The target is a DUF4783 domain-containing protein from a Flavobacteriales bacterium, and the sequence shown may be just one domain of it. The site lies mostly on a set of beta strands, with a little adjoining loop. The binder is a nanobody (VHH).

Target sequence: MKLTITIFLLSISAFFFNPFPENDIFSNAFKTGNAKEISKYFGNSVDLNIPGSEGVYSKAQAEQILKDFFTKNTTKSYSSLHNGTSKDSHYAIGSLITAKGTFRTYVLYKKEGANITIQELRLEQE

Starting nanobody: QVQLVESGGGLVQVGGSLRLSCVVSGSVDDIMLMGWYRQAPGKRREMVADILEDGKTDYAGSVKGRFTISRDNAKKTSYLQMNNVKPEDTGVYYCRLAYDGAYWGQGTQVTVSS

A model of the two together, with the target as the first chain:
């Protein structure tokens, strides 16, 4: 029957689709409120704009600020809205829904081969 | 190299209108995001509006319905049309650019008076 071939082809199609858009690197961390996972991509300093904290911070300071944010704003969901690229620079925009409100996320990062470095992270309340 | 020049700031009466412009100069192509931020005295810098390379826009809730961002990619220019301005719109307005990094203008003062 024709139905058997269709089911087999769908299984093969799922096997060949394994996209890794740049936003996926941050999406799981945002969805789970995992500041440590995001901070793996911080350079020695990062431009951070999170409610109550704006400026250039060390990696350790930025991780703590982001951790405090997720503690105060329990994540409910995250969705990617846009990705842009210019040369080795990338810009990822998403929507982070938390128990205390919705934030638009902005991540400016460089990708050089497998090396990803966040230059700027912004959380703007909508 | 890359420079952002804001213009159009000044004094405006409550309920009035003002149009800000930001011209990008230098060897620049494929600008990912152009935007406007503002900072009132004693307050943190806050997002006002963004416009992406595909024309999609986003606005702060406090300005939605009153402000309109647009961009002219050929002129490397963004515009912020400010309508029905309120006292809380007073501040320094900064042009922002995301390209091969993040860039900021020097700012232009907007003062809303009664």
């Amino acid at each position: 029957m024709k139905l058997t071939i269709t089911i087999f082809l769908l299984s093969i199609s799922a096997f060949f689709f394994n996209p890794f858009p740049e936003n996926d690197i941050f999406s799981n961390a945002f969805k789970t409120g995992n500041a440590k996972e995001i901070s793996k991509y911080f350079g020695n300093s990062v431009d951070l704009n999170i409610p109550g904290s704006e400026g250039v911070y060390s990696k350790a300071q930025a991780e703590q600020i982001l951790k405090d944010f997720f503690t105060k704003n329990t994540t409910k969901s995250y969705s990617s809205l846009h990705n842009g690229t210019s040369k080795d620079s990338h810009y990822a925009i998403g929507s982070l829904i938390t128990a205390k409100g919705t934030f638009r996320t902005y991540v400016l990062y460089k990708k050089e081969g497998a090396n990803i470095t966040i230059q700027e992270l912004r959380l703007e309340q909508e | 190299q890359v420079q952002l020049v804001e213009s159009g700031g000044g004094l405006v009466q409550v309920g009035g209108s003002l149009r800000l412009s930001c011209v990008v100069s230098g060897s620049v192509d494929d600008i990912m995001l152009m935007g406007w931020y503002r900072q009132a005295p004693g307050k943190r810098r806050e997002m006002v509006a963004d416009i992406l390379e595909d024309g999609k826009t986003d606005y702060a809730g406090s300005v939605k319905g009153r402000f309109t961002i647009s961009r002219d990619n050929a002129k490397k220019t963004s515009y912020l049309q400010m309508n029905n301005v309120k006292p809380e719109d007073t501040g320094v307005y900064y042009c922002r650019l995301a390209y091969d990094g993040a860039y900021w203008g020097q700012g232009t003062q907007v003062t809303v008076s009664s």

Numbering runs sequentially along each chain and follows no antibody scheme. The target's strands present Tyr91, Ile93 and Tyr106 alongside His82 and the charged Arg104, Glu120, Arg122 and Glu124. At one edge, the stretch from Gly84 to His90 includes a loop at Lys87.

All structures and binding effects here are computational predictions, with no experimental measurements behind them. Each candidate is built on the working design, the best so far, and compared with it. Edits always refer to nanobody positions.

## Candidate 1: E53Q

E53Q removes the charge from Glu53 in CDR2, which has no steady contact with the target. The edit is predicted to impair binding severely and is dropped. No reliable bound pose emerges, and the starting contacts do not explain why so conservative a swap costs so much.

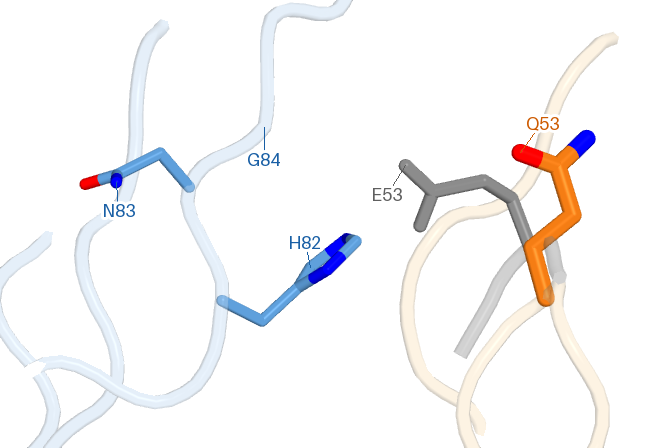
E53Q near target His82, Asn83 and Gly84, with the old side chain gray, the new one orange and target residues blue. In every panel, a dashed line is a polar contact in that particular model; the text goes by what most predictions agree on, which may be fewer bonds.

## Candidate 2: D30I

Asp30 in CDR1 hydrogen-bonds to target Ser86 through its backbone. D30I is predicted to leave binding about the same, so Asp stays. Ile30 makes the same backbone bond, which suggests that the side chain contributes little to it. Elsewhere, nanobody Arg44 loses its hydrogen bond to target Asn49.

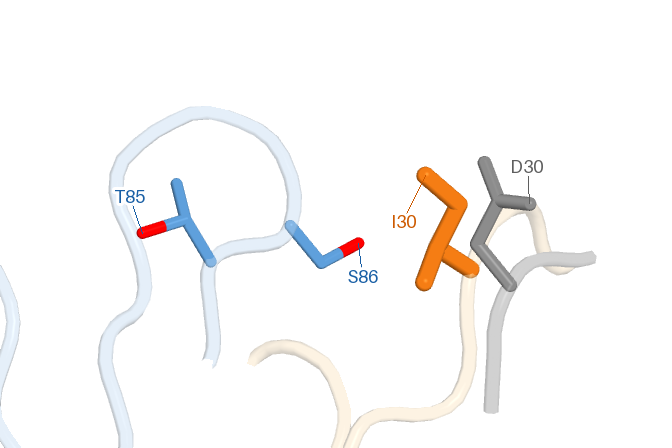
D30I beside target Thr85 and Ser86.

## Candidate 3: L33A

L33A shortens Leu33, a CDR1 residue resting against target Tyr91. This is predicted to impair binding greatly, and Leu is retained. The complex cannot be modelled with confidence. Plausibly, a lone methyl group offers the aromatic ring too little hydrophobic surface.

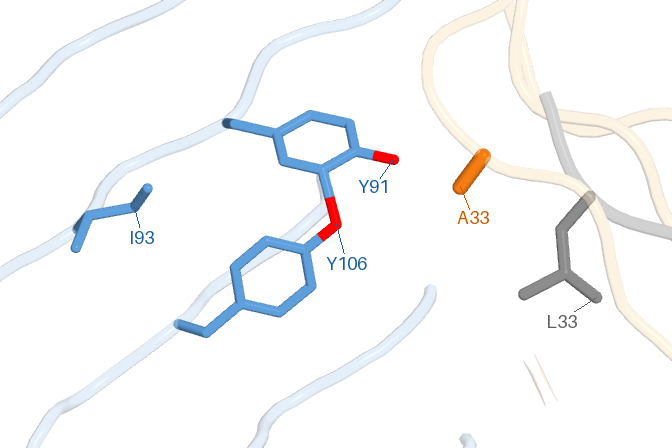
L33A with target Tyr91, Ile93 and Tyr106.

## Candidate 4: Y99F

Tyr99 in CDR3 only grazes target Ser86, Lys87 and Ser89. Removing its hydroxyl with Y99F is predicted to impair binding, and the edit is set aside. The pose becomes uncertain. A bare phenyl ring may suit this polar edge poorly, though such faint contacts give little to go on.

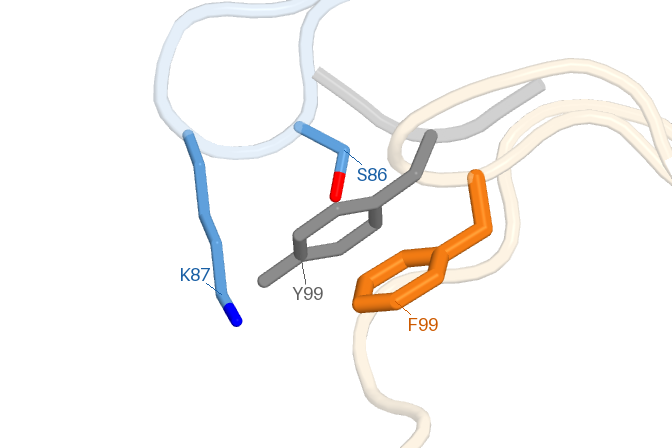
Y99F next to target Ser86 and Lys87.

## Candidate 5: L33F

L33F puts an aromatic ring in place of Leu33, which lies against target Tyr91. The candidate is predicted to impair binding sharply and is discarded. It yields no dependable pose, perhaps because the broad, rigid ring does not fit the space that leucine occupies.

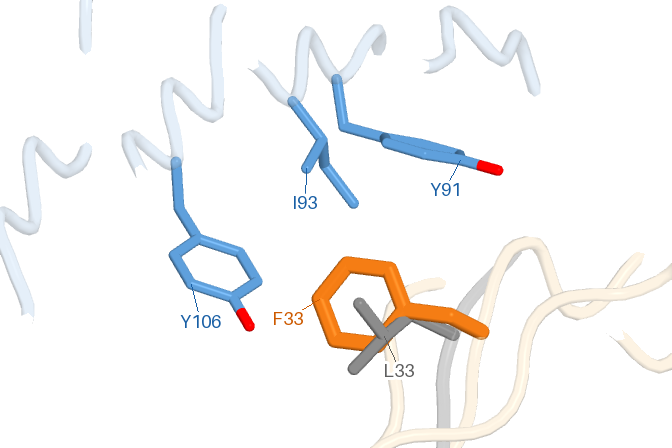
L33F with target Tyr91, Ile93 and Tyr106.

## Candidate 6: D100G

The backbone of Asp100 in CDR3 hydrogen-bonds to target Ser89. D100G strips away the side chain and is predicted to impair binding heavily, so Asp remains. No convincing pose is found. Glycine could in principle make the same bond, but its flexibility may unsettle the loop that presents it.

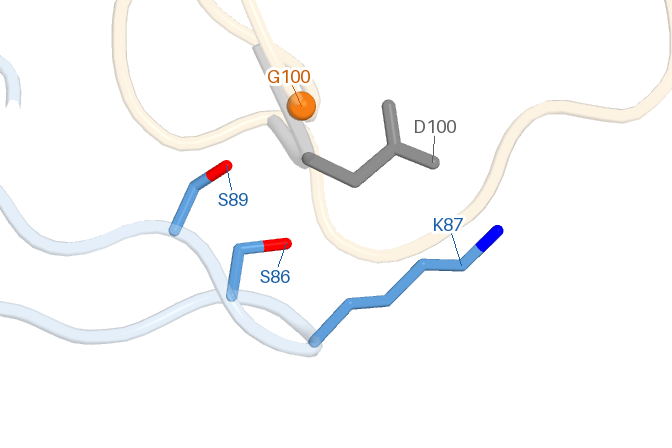
D100G near target Ser86, Lys87 and Ser89.

## Candidate 7: L52N

Leu52 in CDR2 sits against target His82 and Ile93. L52N, which swaps in a polar amide, is predicted to improve binding and gives a new working design.

Asn52 hydrogen-bonds to target Tyr91, and the interface shifts around it. Nanobody Asp50 trades its hydrogen bond with target Tyr106 for a salt bridge to Arg104, Met47 also meets Arg104, and Lys56 bonds to the backbone of target Leu81. Nanobody Arg96 and Ala98 lose their hold on Tyr91. The gain may come from this wider rearrangement as much as from the amide's own bond.

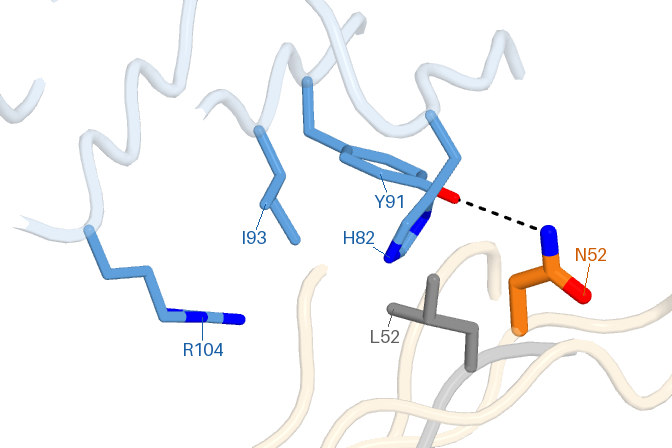
L52N among target His82, Tyr91, Ile93 and Arg104.

## Candidate 8: D50G

D50G removes the side chain of Asp50 in CDR2, now salt-bridged to target Arg104. It is predicted to impair binding by a wide margin and is not kept. Gly50 makes no lasting contact. Nanobody Glu53 gains a bond to target Tyr91 and Asp100 a salt bridge to target Lys110, but contacts with target Ser89 and His90 disappear. Losing the charge pair with Arg104 is the likeliest cause.

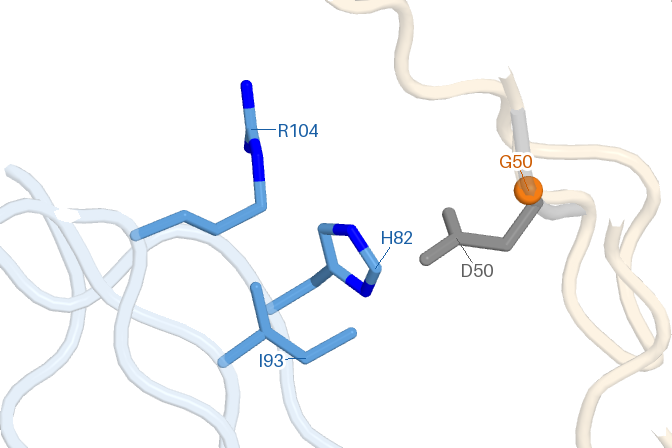
D50G with target His82, Ile93 and Arg104.

## Candidate 9: L33F

L33F is tried on the Asn52 background, where Leu33 touches target Tyr91, Ile93 and Tyr106. The edit is predicted to impair binding drastically, and Leu stays. Again there is no trustworthy pose, consistent with a space too confined for a ring in either background.

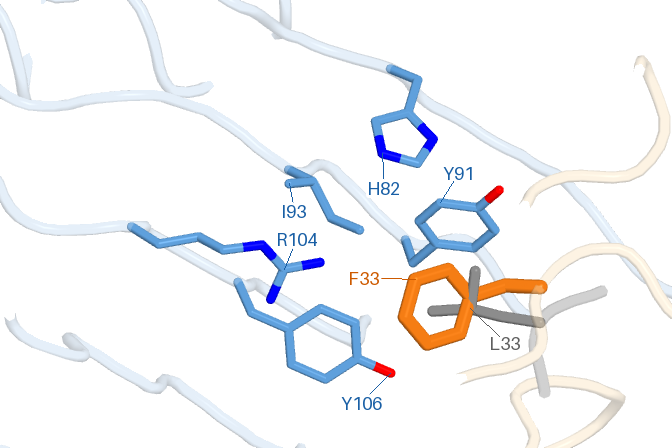
L33F surrounded by target His82, Tyr91, Ile93, Arg104 and Tyr106.

## Candidate 10: Y99A

In the working design, Tyr99 makes a backbone hydrogen bond to target Ser89. Cutting it back with Y99A is predicted to improve binding, and the edit is carried forward. Ala99 keeps that bond, while nanobody Asp30 now bonds to target Ser86 through its side chain instead of its backbone. Taken with Y99F, this suggests that the ring is dispensable and a small residue settles more easily against this edge.

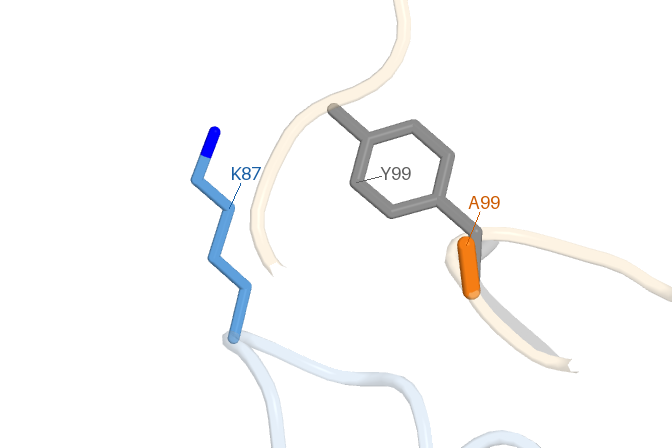
Y99A near target Lys87.

## Candidate 11: L33V

L33V takes one carbon from Leu33, which contacts target Tyr91 and Tyr106. The shorter residue is predicted to impair binding and is not adopted. Val33 still meets Tyr91 but no longer Tyr106. It probably has the appropriate chemistry with too little volume.

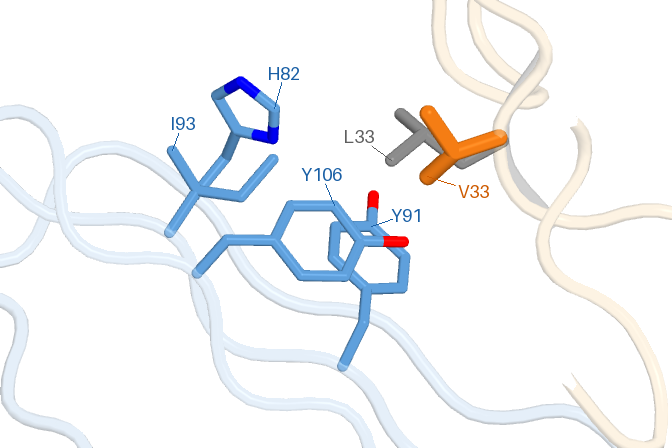
L33V with target His82, Tyr91, Ile93 and Tyr106.

## Candidate 12: A102I

Ala102 in CDR3 just brushes target Leu108 and Glu120. Enlarging it with A102I is predicted to impair binding badly, so the working design stands. The bound arrangement is too uncertain to read. A branched hydrophobic group might crowd Glu120, the salt-bridge partner of nanobody Arg96, or distort CDR3.

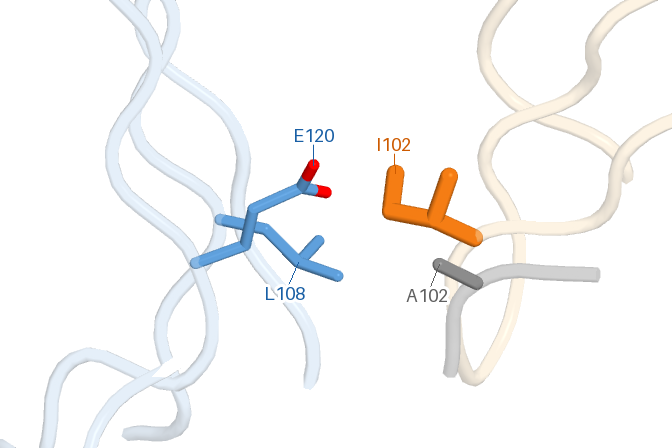
A102I beside target Leu108 and Glu120.

## Candidate 13: D58V

Asp58 in CDR2 shares target Arg104 with Asp50, also through a salt bridge. D58V is predicted to impair binding, and Asp is kept. Val58 leans on target Leu81 and His82 instead, and nanobody Tyr37 loses its hydrogen bond to target Glu124. The new packing apparently does not repay the lost charge pairing.

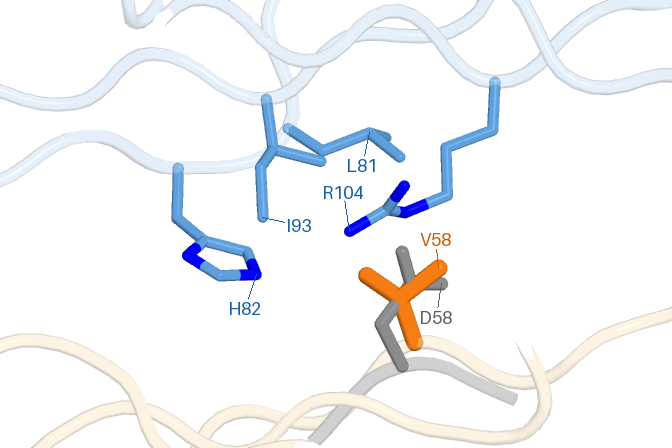
D58V with target Leu81, His82, Ile93 and Arg104.

## Candidate 14: D30G

D30G removes the Asp30 side chain, currently hydrogen-bonded to target Ser86. This edit is predicted to improve binding and joins the working design. Gly30 makes only glancing contact with Ser86, and nanobody Arg44 loses its bond to target Asn49, so contacts do not account for the gain. Since isoleucine made little difference here, backbone freedom in CDR1 is a likelier explanation than loss of charge.

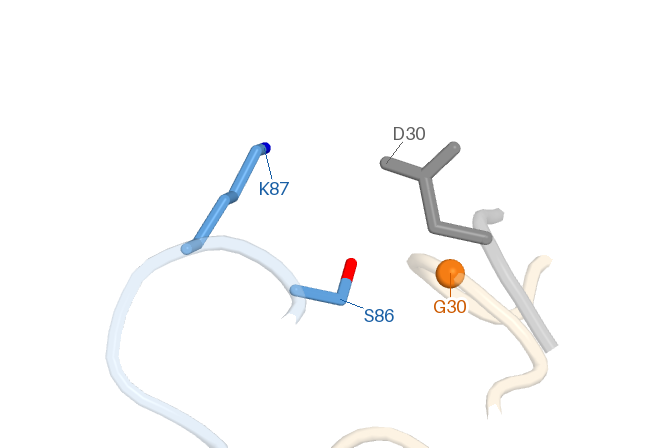
D30G next to target Ser86 and Lys87.

## Candidate 15: L33A

L33A is now applied with Gly30, Asn52 and Ala99 in place, and with Leu33 lying against target Tyr91 and Tyr106. It is predicted to impair binding substantially and is left behind.

This time a pose is available, in which Ala33 touches only Tyr91. Nanobody Asp29 and Met32 pick up contacts with target Lys87 and Gly84, but hydrogen bonds vanish from Asn52 to target Tyr91, Arg96 to target Tyr106 and Ala99 to target Ser89. Bulk at position 33 seems to help seat the neighbouring loops.

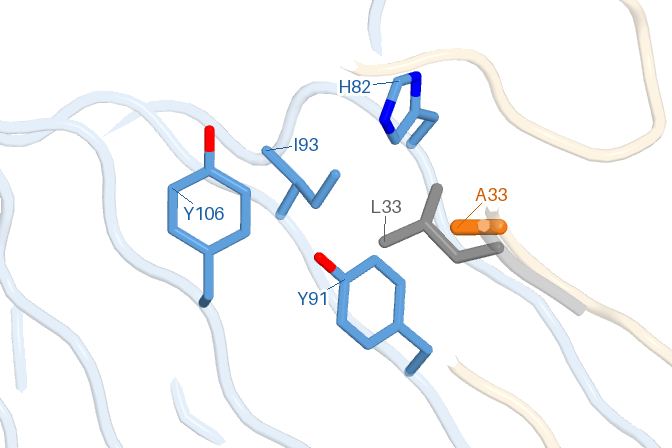
L33A with target His82, Tyr91, Ile93 and Tyr106.

## Candidate 16: M32L

Met32 in CDR1 spreads across target Thr85, Ser86, Ser89, His90 and Tyr91. M32L is predicted to impair binding markedly, and Met stays. Leu32 touches the same residues, though nanobody Asp100 loses a backbone bond to target Lys110. The contacts say little about so large a drop; methionine's flexible, unbranched chain may simply follow this surface better.

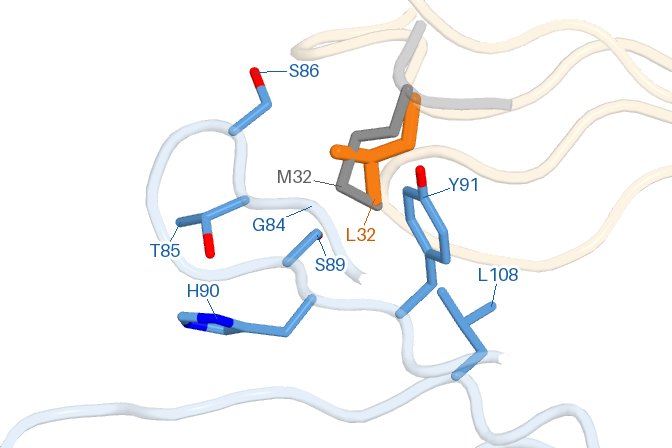
M32L against target Gly84, Thr85, Ser86, Ser89, His90, Tyr91 and Leu108.

## Candidate 17: A98V

A98V enlarges Ala98, a CDR3 residue at the fringe of target Tyr106 and Leu108. It is predicted to have essentially no effect on binding and is not carried forward. Val98 packs against Tyr106 and nanobody Asp58 adds packing on target Arg104, while Ala99 loses its backbone bond to target Ser89. Gains and losses may cancel.

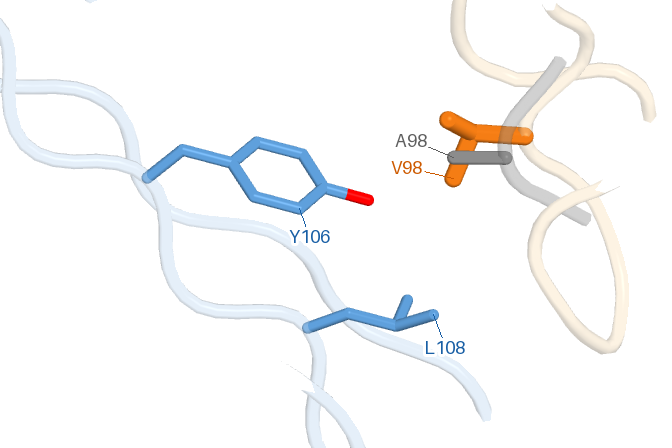
A98V beside target Tyr106 and Leu108.

## Candidate 18: L33I+N52Y

L33I+N52Y changes Leu33, which contacts target Tyr91 and Tyr106, together with Asn52, which hydrogen-bonds to Tyr91. The pair is predicted to improve binding, and both edits enter the working design.

Ile33 packs against Tyr91 alone. Tyr52 covers target His82, Tyr91 and Ile93 and hydrogen-bonds to Arg104. Nanobody Glu53 now packs against and bonds to Tyr91, and the Asp100 backbone bonds to target Gln119. Tyrosine plausibly combines leucine-like packing with a polar group, while isoleucine preserves the volume at 33. Neither edit is tested alone, so the credit cannot be divided.

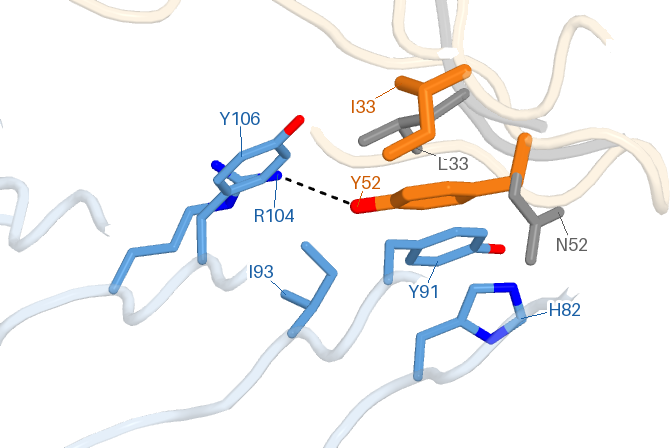
L33I+N52Y among target His82, Tyr91, Ile93, Arg104 and Tyr106.

## Candidate 19: Y52L+R96W

Y52L+R96W replaces Tyr52, with its packing and its bond to target Arg104, and Arg96 in CDR3. That arginine hydrogen-bonds to target Tyr106 and salt-bridges to Glu120, but sits near the like-charged Arg122. Together the edits are predicted to impair binding, and neither is kept.

Leu52 retains only His82 and Tyr91, and Trp96 packs against Tyr106 and Arg122. Nanobody Tyr37 loses its contacts with target Arg122 and Glu124, and Glu53 its bond to Tyr91. New contacts form from Ile33, Arg45 and Asp50 to target Ile93, Glu124 and Tyr106, respectively. The lost polar interactions probably outweigh these and the relief of charge repulsion, though either edit could be responsible.

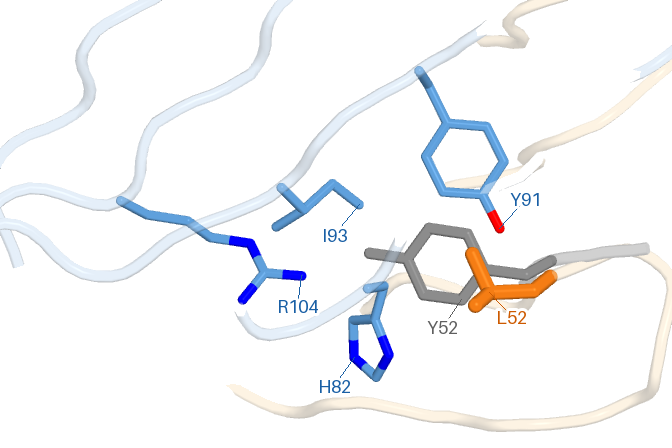
The Y52L edit with target His82, Tyr91, Ile93 and Arg104.

## The final design

The best design overall is candidate 18, which differs from the start by D30G+L33I+L52Y+Y99A. It is predicted to improve binding greatly over the starting nanobody, and its interface is modelled with confidence.

Final sequence: QVQLVESGGGLVQVGGSLRLSCVVSGSVDGIMIMGWYRQAPGKRREMVADIYEDGKTDYAGSVKGRFTISRDNAKKTSYLQMNNVKPEDTGVYYCRLAADGAYWGQGTQVTVSS

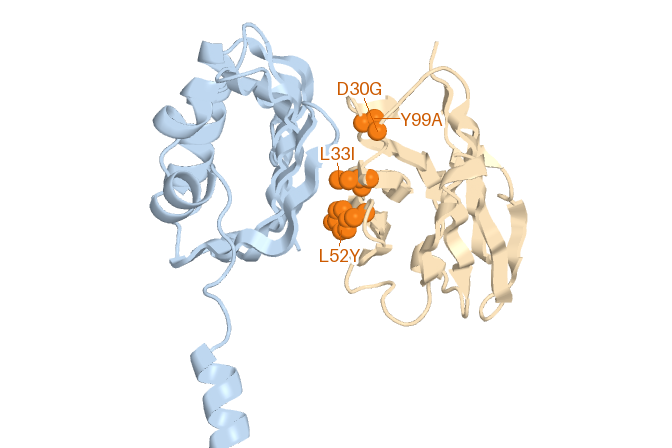
The final complex, with the target pale blue, the nanobody pale orange and side chains that differ from the start as orange spheres.

## What the predictions favor

Target Tyr91 is the hub, met by nanobody positions 32, 33, 52 and 53. The predictions favor methionine over leucine at 32, and an aliphatic residue the size of leucine or isoleucine at 33. At 52 they favor a side chain able to hydrogen-bond, with the best result from tyrosine paired with Ile33. Glutamate is preferred to glutamine at 53.

Around this hub, they favor complementary charge: aspartates at 50 and 58 for target Arg104, and probably arginine at 96 for target Glu120 and Tyr106. The framework adds Tyr37 and Trp104 against target Arg122, Arg44 at target Asn49 and Pro51, and Met47 on target Arg104, although none of these is edited.

Near target Ser86 and Ser89, small residues fare best, with glycine at 30 and alanine at 99. That preference does not extend to 100, where aspartate is favored over glycine. The predictions argue against shrinking position 33 or giving it a phenyl ring, removing either acid facing Arg104, and placing isoleucine at 102. Extra hydrophobic bulk at 30 or 98 brings no predicted benefit.